# An antibody Fv against a bacterial protein encoded in hypervariable junctions of pilus gene clusters

Target sequence: MKDVMIYKEYIGSVHYNTEDEIFYGKIEGINDSISYEGSSVSELKSAFEEAVEDYLELCNLNGKEPEKMYKGSFNVRITPELHKQAAQRALIAGKSLNQYVEEAIEKYSAKEQK

Starting Fv: VH: QVQLQESGPGLVKPSETLSLTCTVSGGSISSIFSYWGWIRQPPGKGLEWIGSISLSWETNYNPSLKSRVTISVDTSKNQFSLKMNSMTAADTAVYYCAREERERRKKRAYRHYGYFGYWGQGTLVTVSS VL: QSALTQPPSVSGAPGQRVAISCTGSSANTGLLYGIHWYQQLPRTAPKLLIYGNGNRPSGVPDRFSGSQSGTSASLVITGLQPEDEADYFCQSLDLSNNVTVFGTGTKVTVL

Computed backbone of the complex, before any changes:
Amino acid sequence: MKDVMIYKEYIGSVHYNTEDEIFYGKIEGINDSISYEGSSVSELKSAFEEAVEDYLELCNLNGKEPEKMYKGSFNVRITPELHKQAAQRALIAGKSLNQYVEEAIEKYSAKEQK
Amino acid sequence: QVQLQESGPGLVKPSETLSLTCTVSGGSISSIFSYWGWIRQPPGKGLEWIGSISLSWETNYNPSLKSRVTISVDTSKNQFSLKMNSMTAADTAVYYCAREERERRKKRAYRHYGYFGYWGQGTLVTVSS
Amino acid sequence: QSALTQPPSVSGAPGQRVAISCTGSSANTGLLYGIHWYQQLPRTAPKLLIYGNGNRPSGVPDRFSGSQSGTSASLVITGLQPEDEADYFCQSLDLSNNVTVFGTGTKVTVL
């Protein structure tokens, strides 16, 4: 598990630099290079949120569509047995493998919220 | 304030490896606020970015040169270096080291503009038999 | 790959206004953000003149200004001086591949 911050569906990394004695990070999953720093957890979190707001404002002012971190497509590697089970169960249910996996993720994620 | 100085050979034979060093004074190579870059300029021609390195972030290379370029840092000497393999006559150029800057956007938020605020004086490297 | 095109040369008399364009060869979603400008006097290293389109570092005269309009950026020199005779380069970060790109360069001649 990695330490990250989340704001308006953007993920920000968390790091510490010992020479400068400062926390720092960047907005992950976008091509723009946007970073932030703070000398406390509170400052770092505020800096991250301000960086996201600034990014959205700059996109709007320049007519650029804000990049989205998640496009709904990703690669996984699972055991051959799990792959077989998912494919067979999707077929029996009359669903594509994608639909089956999406529902499985949704159900698992709902279980973890509590 | 921040000063950069290139050092290394002025003459390299074809197919050999170029090795240049940039010595930094008036600033720390290890700071999260700066990248350190190499740029070259063939005589009478334009500027070409070679690559940039930061200890806290990532190293980026010009894709056209990446297969034969390595940039490294020696924190104990406050220096960064360029190695470029398989030199040819086309690699004859003035080589500059420079500090790449980040722009403050908010109190503690930055956008990487990738501009070079401080340059060394440059060193001519000639590739000749 | 991406390239930034500049006119090879521009000229003007002292006191005149000259403008140097900087245009990306890839005009799609690769809008050029944060165009930077450098002045290179003969036999010297480039010197940062403008960063982030319109920001002027300390010590750069206010007769130098930069702007972006659409897919082009522009460096404007007003009140042209003899010491402004130099080569000028634009530069940007191509965000599609994190590549720093310099413009082709413009020689400014003071008549």

The site includes a target strand from Ser33 to Gly38, a neighbouring strand bearing Tyr24, a loop at Asn31 and Asp32, and a helical face from Glu43 to Asn62. Binder residues carry H: or L: for the heavy or light chain, and target residues have no prefix. Numbering is sequential along each chain.

All structures are computed, and every statement about binding comes from a prediction, not a measurement.

## CDR-H3 along Asp32 to Ser35

The first mutant, H:R111G, removes an arginine that forms a salt bridge with Asp32. Predicted binding is essentially unchanged. Glycine only grazes Ser33, which suggests that the salt bridge contributes little overall, and the starting Fv remains the current lead.

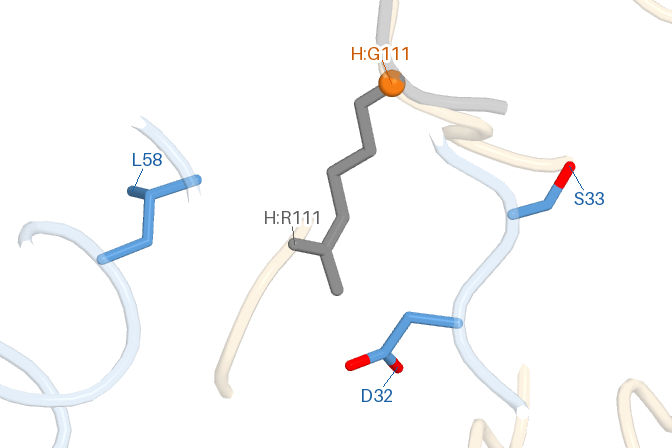
H:R111G near Asp32, Ser33 and Leu58, with the old side chain in gray, the new in orange and target residues in blue. Here and below, any dashes link polar atoms that lie close in one sampled model; the text goes by what most predictions agree on, which may be fewer bonds.

H:R111I replaces the same arginine with a branched hydrocarbon. The modelled interface improves, and this mutant becomes the current lead. Isoleucine rests against Ile34, while L:Leu32 and L:Tyr33 reach Asp32 and H:Ile32 loses Asp20 and Ile22. Since removing the charge alone makes no difference, the gain probably comes from nonpolar packing and the closer light chain.

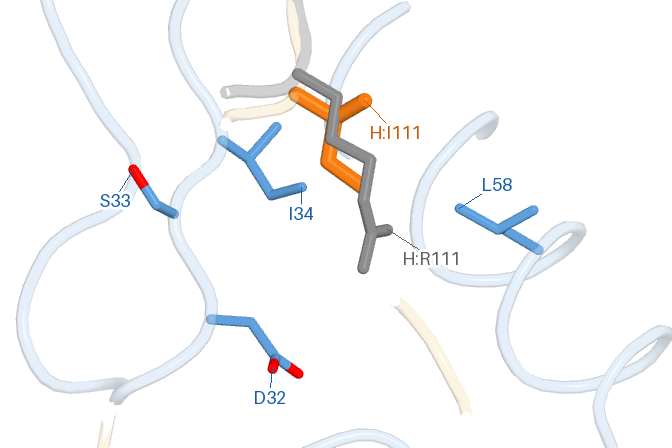
H:R111I with Asp32, Ser33, Ile34 and Leu58.

H:I111T puts a smaller, polar side chain in place of the isoleucine touching Ile34. This is predicted to weaken binding, so isoleucine stays. Threonine still meets Ile34, but the light chain's packing against Asp32 goes, and new salt bridges to Glu37 and Glu57 do not compensate. A hydroxyl likely suits this hydrophobic neighbour less well.

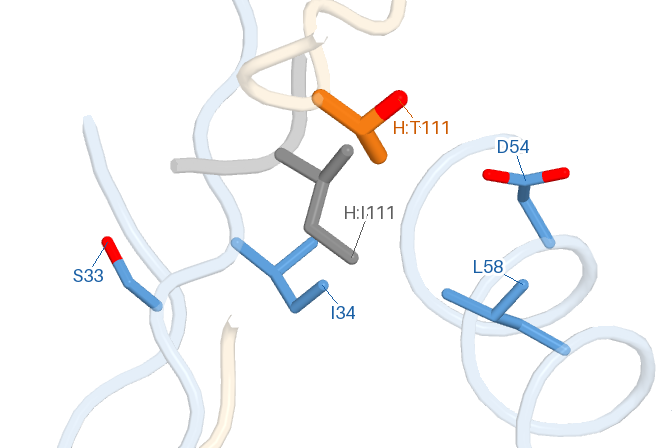
H:I111T with Ser33, Ile34, Asp54 and Leu58.

H:R102M exchanges an arginine hydrogen-bonded to Ser35 for an uncharged, flexible side chain. Predicted binding is stronger, and the edit joins the current lead. Methionine hardly reaches Ser35, and H:Trp57 stops packing against that serine, so the contacts do not explain the gain. Removing a partly buried charge is one possibility.

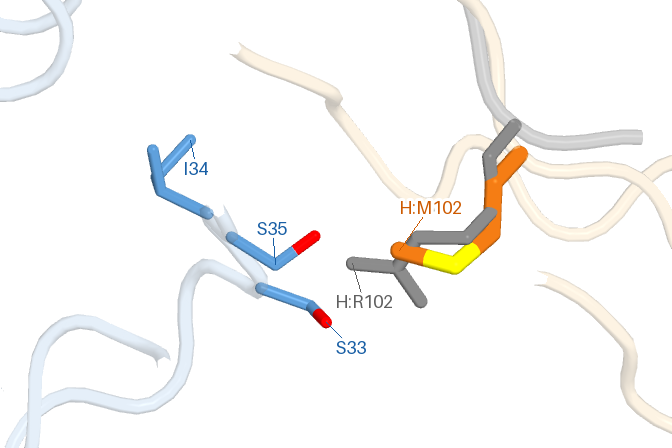
H:R102M beside Ser33, Ile34 and Ser35.

## CDR-H1 and CDR-H2 around Tyr24 and Glu37

H:Y35H alters a tyrosine that has no persistent contact with the target. The modelled interface holds level, and the edit is not kept. Histidine finds no lasting partner either, as expected for a position outside the contact surface.

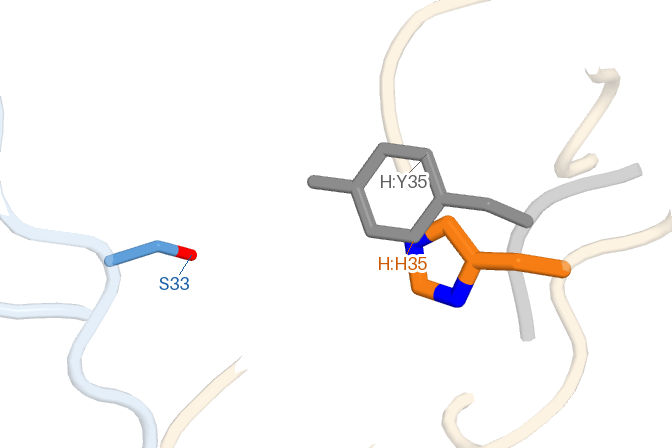
H:Y35H with the target's Ser33.

The next mutant pairs H:F33K with H:S56L, where phenylalanine lies against Glu37 and serine against Tyr24. Together they are predicted to diminish binding, and both are dropped. Lysine forms a salt bridge with Glu37 and leucine touches Tyr24, but H:Trp57 loses its packing on Tyr24, Gly25 and Lys26. That broad aromatic contact may be worth more than the new charge pair, though neither edit can be singled out.

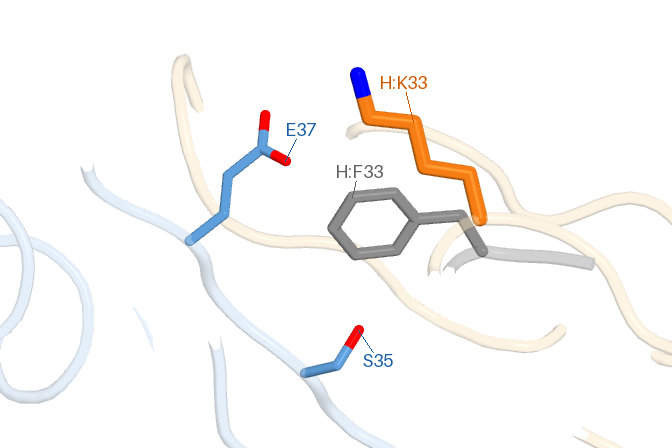
H:F33K with Ser35 and Glu37.

H:I32L and H:S56E change an isoleucine touching Asn17 and Tyr24, along with the same serine beside Tyr24. The pair is predicted to boost binding, and both enter the current lead. Leucine now lies against Glu37, while glutamate keeps the Tyr24 contact. H:Phe33 gains Tyr24 and Tyr36, and H:Trp57 gains His15, although H:Lys106 loses its salt bridge to Asp54. Better seating of the aromatic rings is a plausible cause, with the credit belonging to the pair.

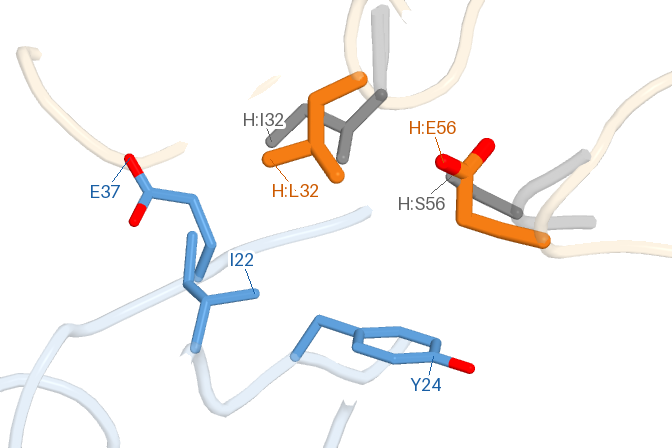
H:I32L and H:S56E with Ile22, Tyr24 and Glu37, the old binder laid onto the new pose.

## The light chain, Asp32 and the helical face

L:L32I and L:L95A modify two leucines, the first touching Asp32, Tyr55 and Leu58, the second Asn31. Predicted binding stays about the same, and neither edit is carried forward. Isoleucine keeps Asp32 and Leu58 but not Tyr55, and alanine still reaches Asn31. These edge contacts appear tolerant of side-chain shape.

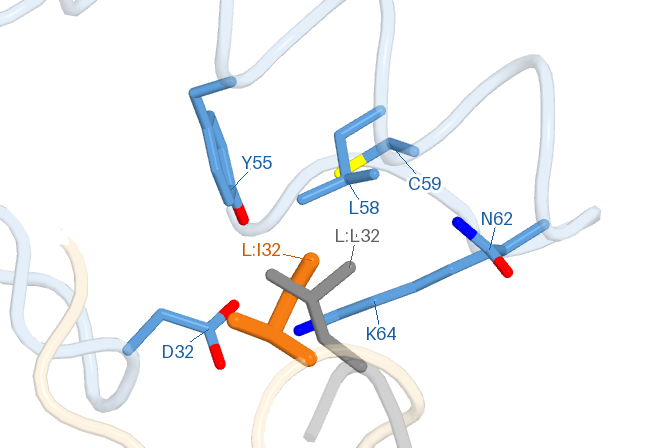
L:L32I among Asp32, Tyr55, Leu58, Cys59, Asn62 and Lys64.

H:R105Q removes an arginine that touches Leu58 and forms a salt bridge with Asp54, while L:L32T replaces the leucine against Asp32, Tyr55 and Leu58. With no clear shift in predicted binding, the current lead stands. Glutamine retains only Leu58, and threonine hydrogen-bonds to Asp32. L:Leu31 picks up Asp32 and Tyr55 as L:Tyr33 lets go of Asp32 and Ser33, so gains and losses may cancel.

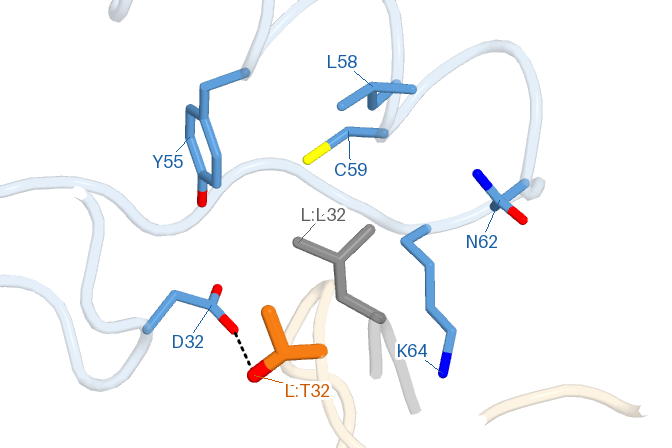
L:L32T among Asp32, Tyr55, Leu58, Cys59, Asn62 and Lys64.

L:Y33H shrinks a ring that lies against Asp32 and Ser33 and hydrogen-bonds to the Ser33 backbone. The modelled interface neither improves nor deteriorates, so tyrosine stays. Histidine merely brushes Asp32, and H:Trp57 loses its hydrogen bond to Ser35. New bonds to Asp32 from the backbones of L:Leu31 and L:Leu32 may make up the difference.

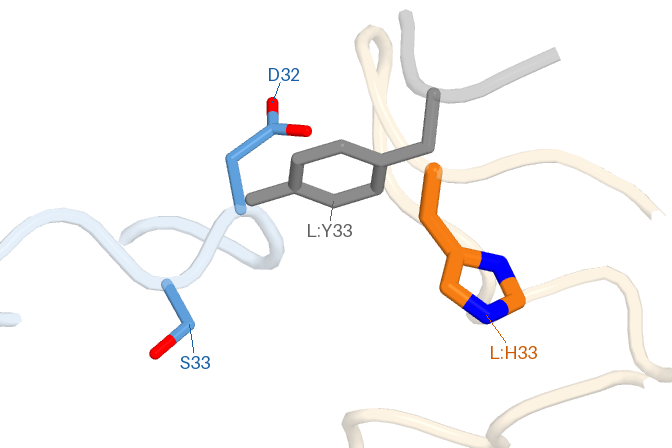
L:Y33H beside Asp32 and Ser33.

## The CDR-H3 strand pairing and its surroundings

H:Y110V changes a residue whose contact in the current lead is a backbone-to-backbone hydrogen bond with Ser35. Predicted binding is weaker, and tyrosine is retained. Valine keeps that bond and H:Arg104 gains a salt bridge to Glu37, so the contacts leave the loss unexplained. The ring may help support the loop's shape.

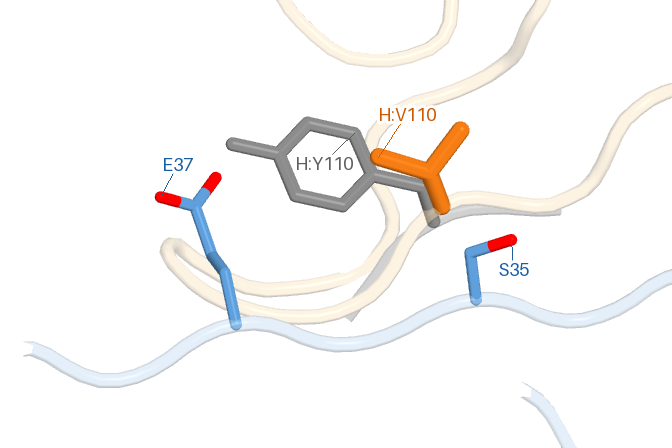
H:Y110V with Ser35 and Glu37.

H:I111L comes with L:L32M. By now the isoleucine only skims Ser33, Ile34 and Leu58, while the light-chain leucine touches Asp32, Tyr55 and Leu58. Predicted binding is comparable, leaving the current lead in place. H:Leu111 packs against Ile34, consistent with a preference for hydrophobic bulk there. Methionine engages Asp32, and L:Leu31 again gains contacts as L:Tyr33 loses them.

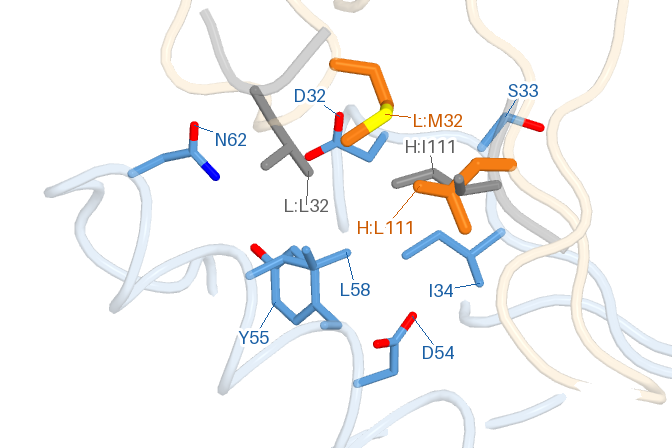
L:L32M and H:I111L with Asp32, Ser33, Ile34, Asp54, Tyr55, Leu58 and Asn62.

H:Y110P replaces the tyrosine whose backbone pairs with Ser35, and L:S96L enlarges a serine at the fringe of Asn31. The modelled interface deteriorates sharply, and both edits are discarded. The complex cannot be placed reliably, so new contacts are unknown. Proline lacks an amide hydrogen and restricts the backbone, making disrupted strand pairing a likely cause, but the light-chain edit may contribute.

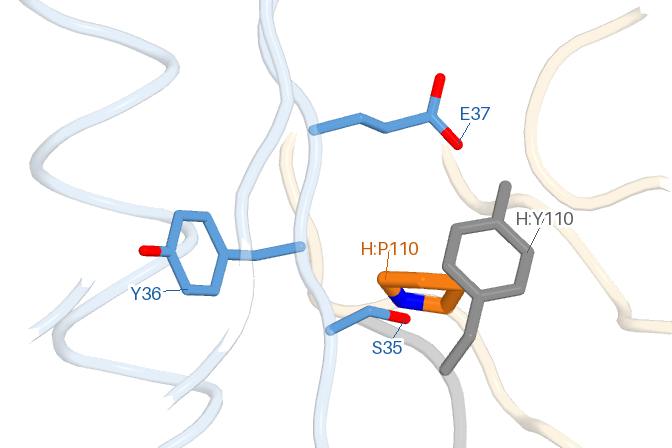
H:Y110P with Ser35, Tyr36 and Glu37.

H:A109V enlarges an alanine that faces Ala51 on the helix. This is predicted to strengthen binding, and the mutant becomes the current lead. Valine touches Glu50 as well as Ala51. Its extra methyl groups probably fill space against the helix, and its branched shape suits an extended backbone.

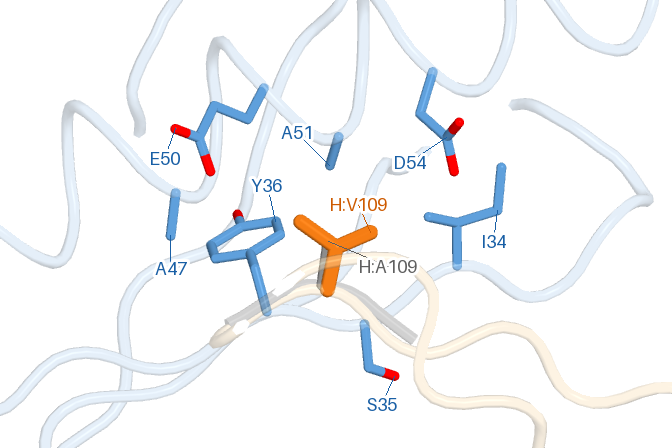
H:A109V amid Ile34, Ser35, Tyr36, Ala47, Glu50, Ala51 and Asp54.

## What the target wants

The best design overall carries H:I32L, H:S56E, H:R102M, H:A109V and H:R111I. Its interface is modelled with confidence, and its predicted binding is far stronger than that of the starting Fv.

Final Fv: VH: QVQLQESGPGLVKPSETLSLTCTVSGGSISSLFSYWGWIRQPPGKGLEWIGSISLEWETNYNPSLKSRVTISVDTSKNQFSLKMNSMTAADTAVYYCAREEMERRKKRVYIHYGYFGYWGQGTLVTVSS VL: QSALTQPPSVSGAPGQRVAISCTGSSANTGLLYGIHWYQQLPRTAPKLLIYGNGNRPSGVPDRFSGSQSGTSASLVITGLQPEDEADYFCQSLDLSNNVTVFGTGTKVTVL

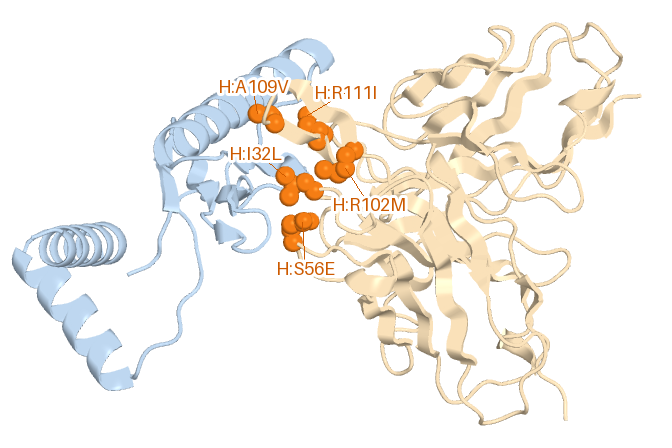
The final complex, with the target in pale blue, the binder in pale orange and side chains that differ from the start as orange spheres.

The predictions favor a CDR-H3 that runs alongside the target's strand, with the backbones of H:Arg108, H:Tyr110 and H:His112 bonding to Glu37, Ser35 and Ser33. Around this pairing they favor valine at H:109, isoleucine or a similar hydrophobe at H:111, methionine over arginine at H:102, and tyrosine over valine at H:110.

H:Phe33 and H:Trp57 provide aromatic cover around Tyr24, best seen with H:Leu32 and H:Glu56 together. H:Arg108 and H:Arg105 retain salt bridges to Glu43 and Asp54, though the latter appears replaceable in combination with a light-chain edit. The light chain's contacts near Asp32 tolerate several side chains.

The models argue against threonine at H:111, adding salt bridges at the expense of packing and, more tentatively, proline within the paired strand.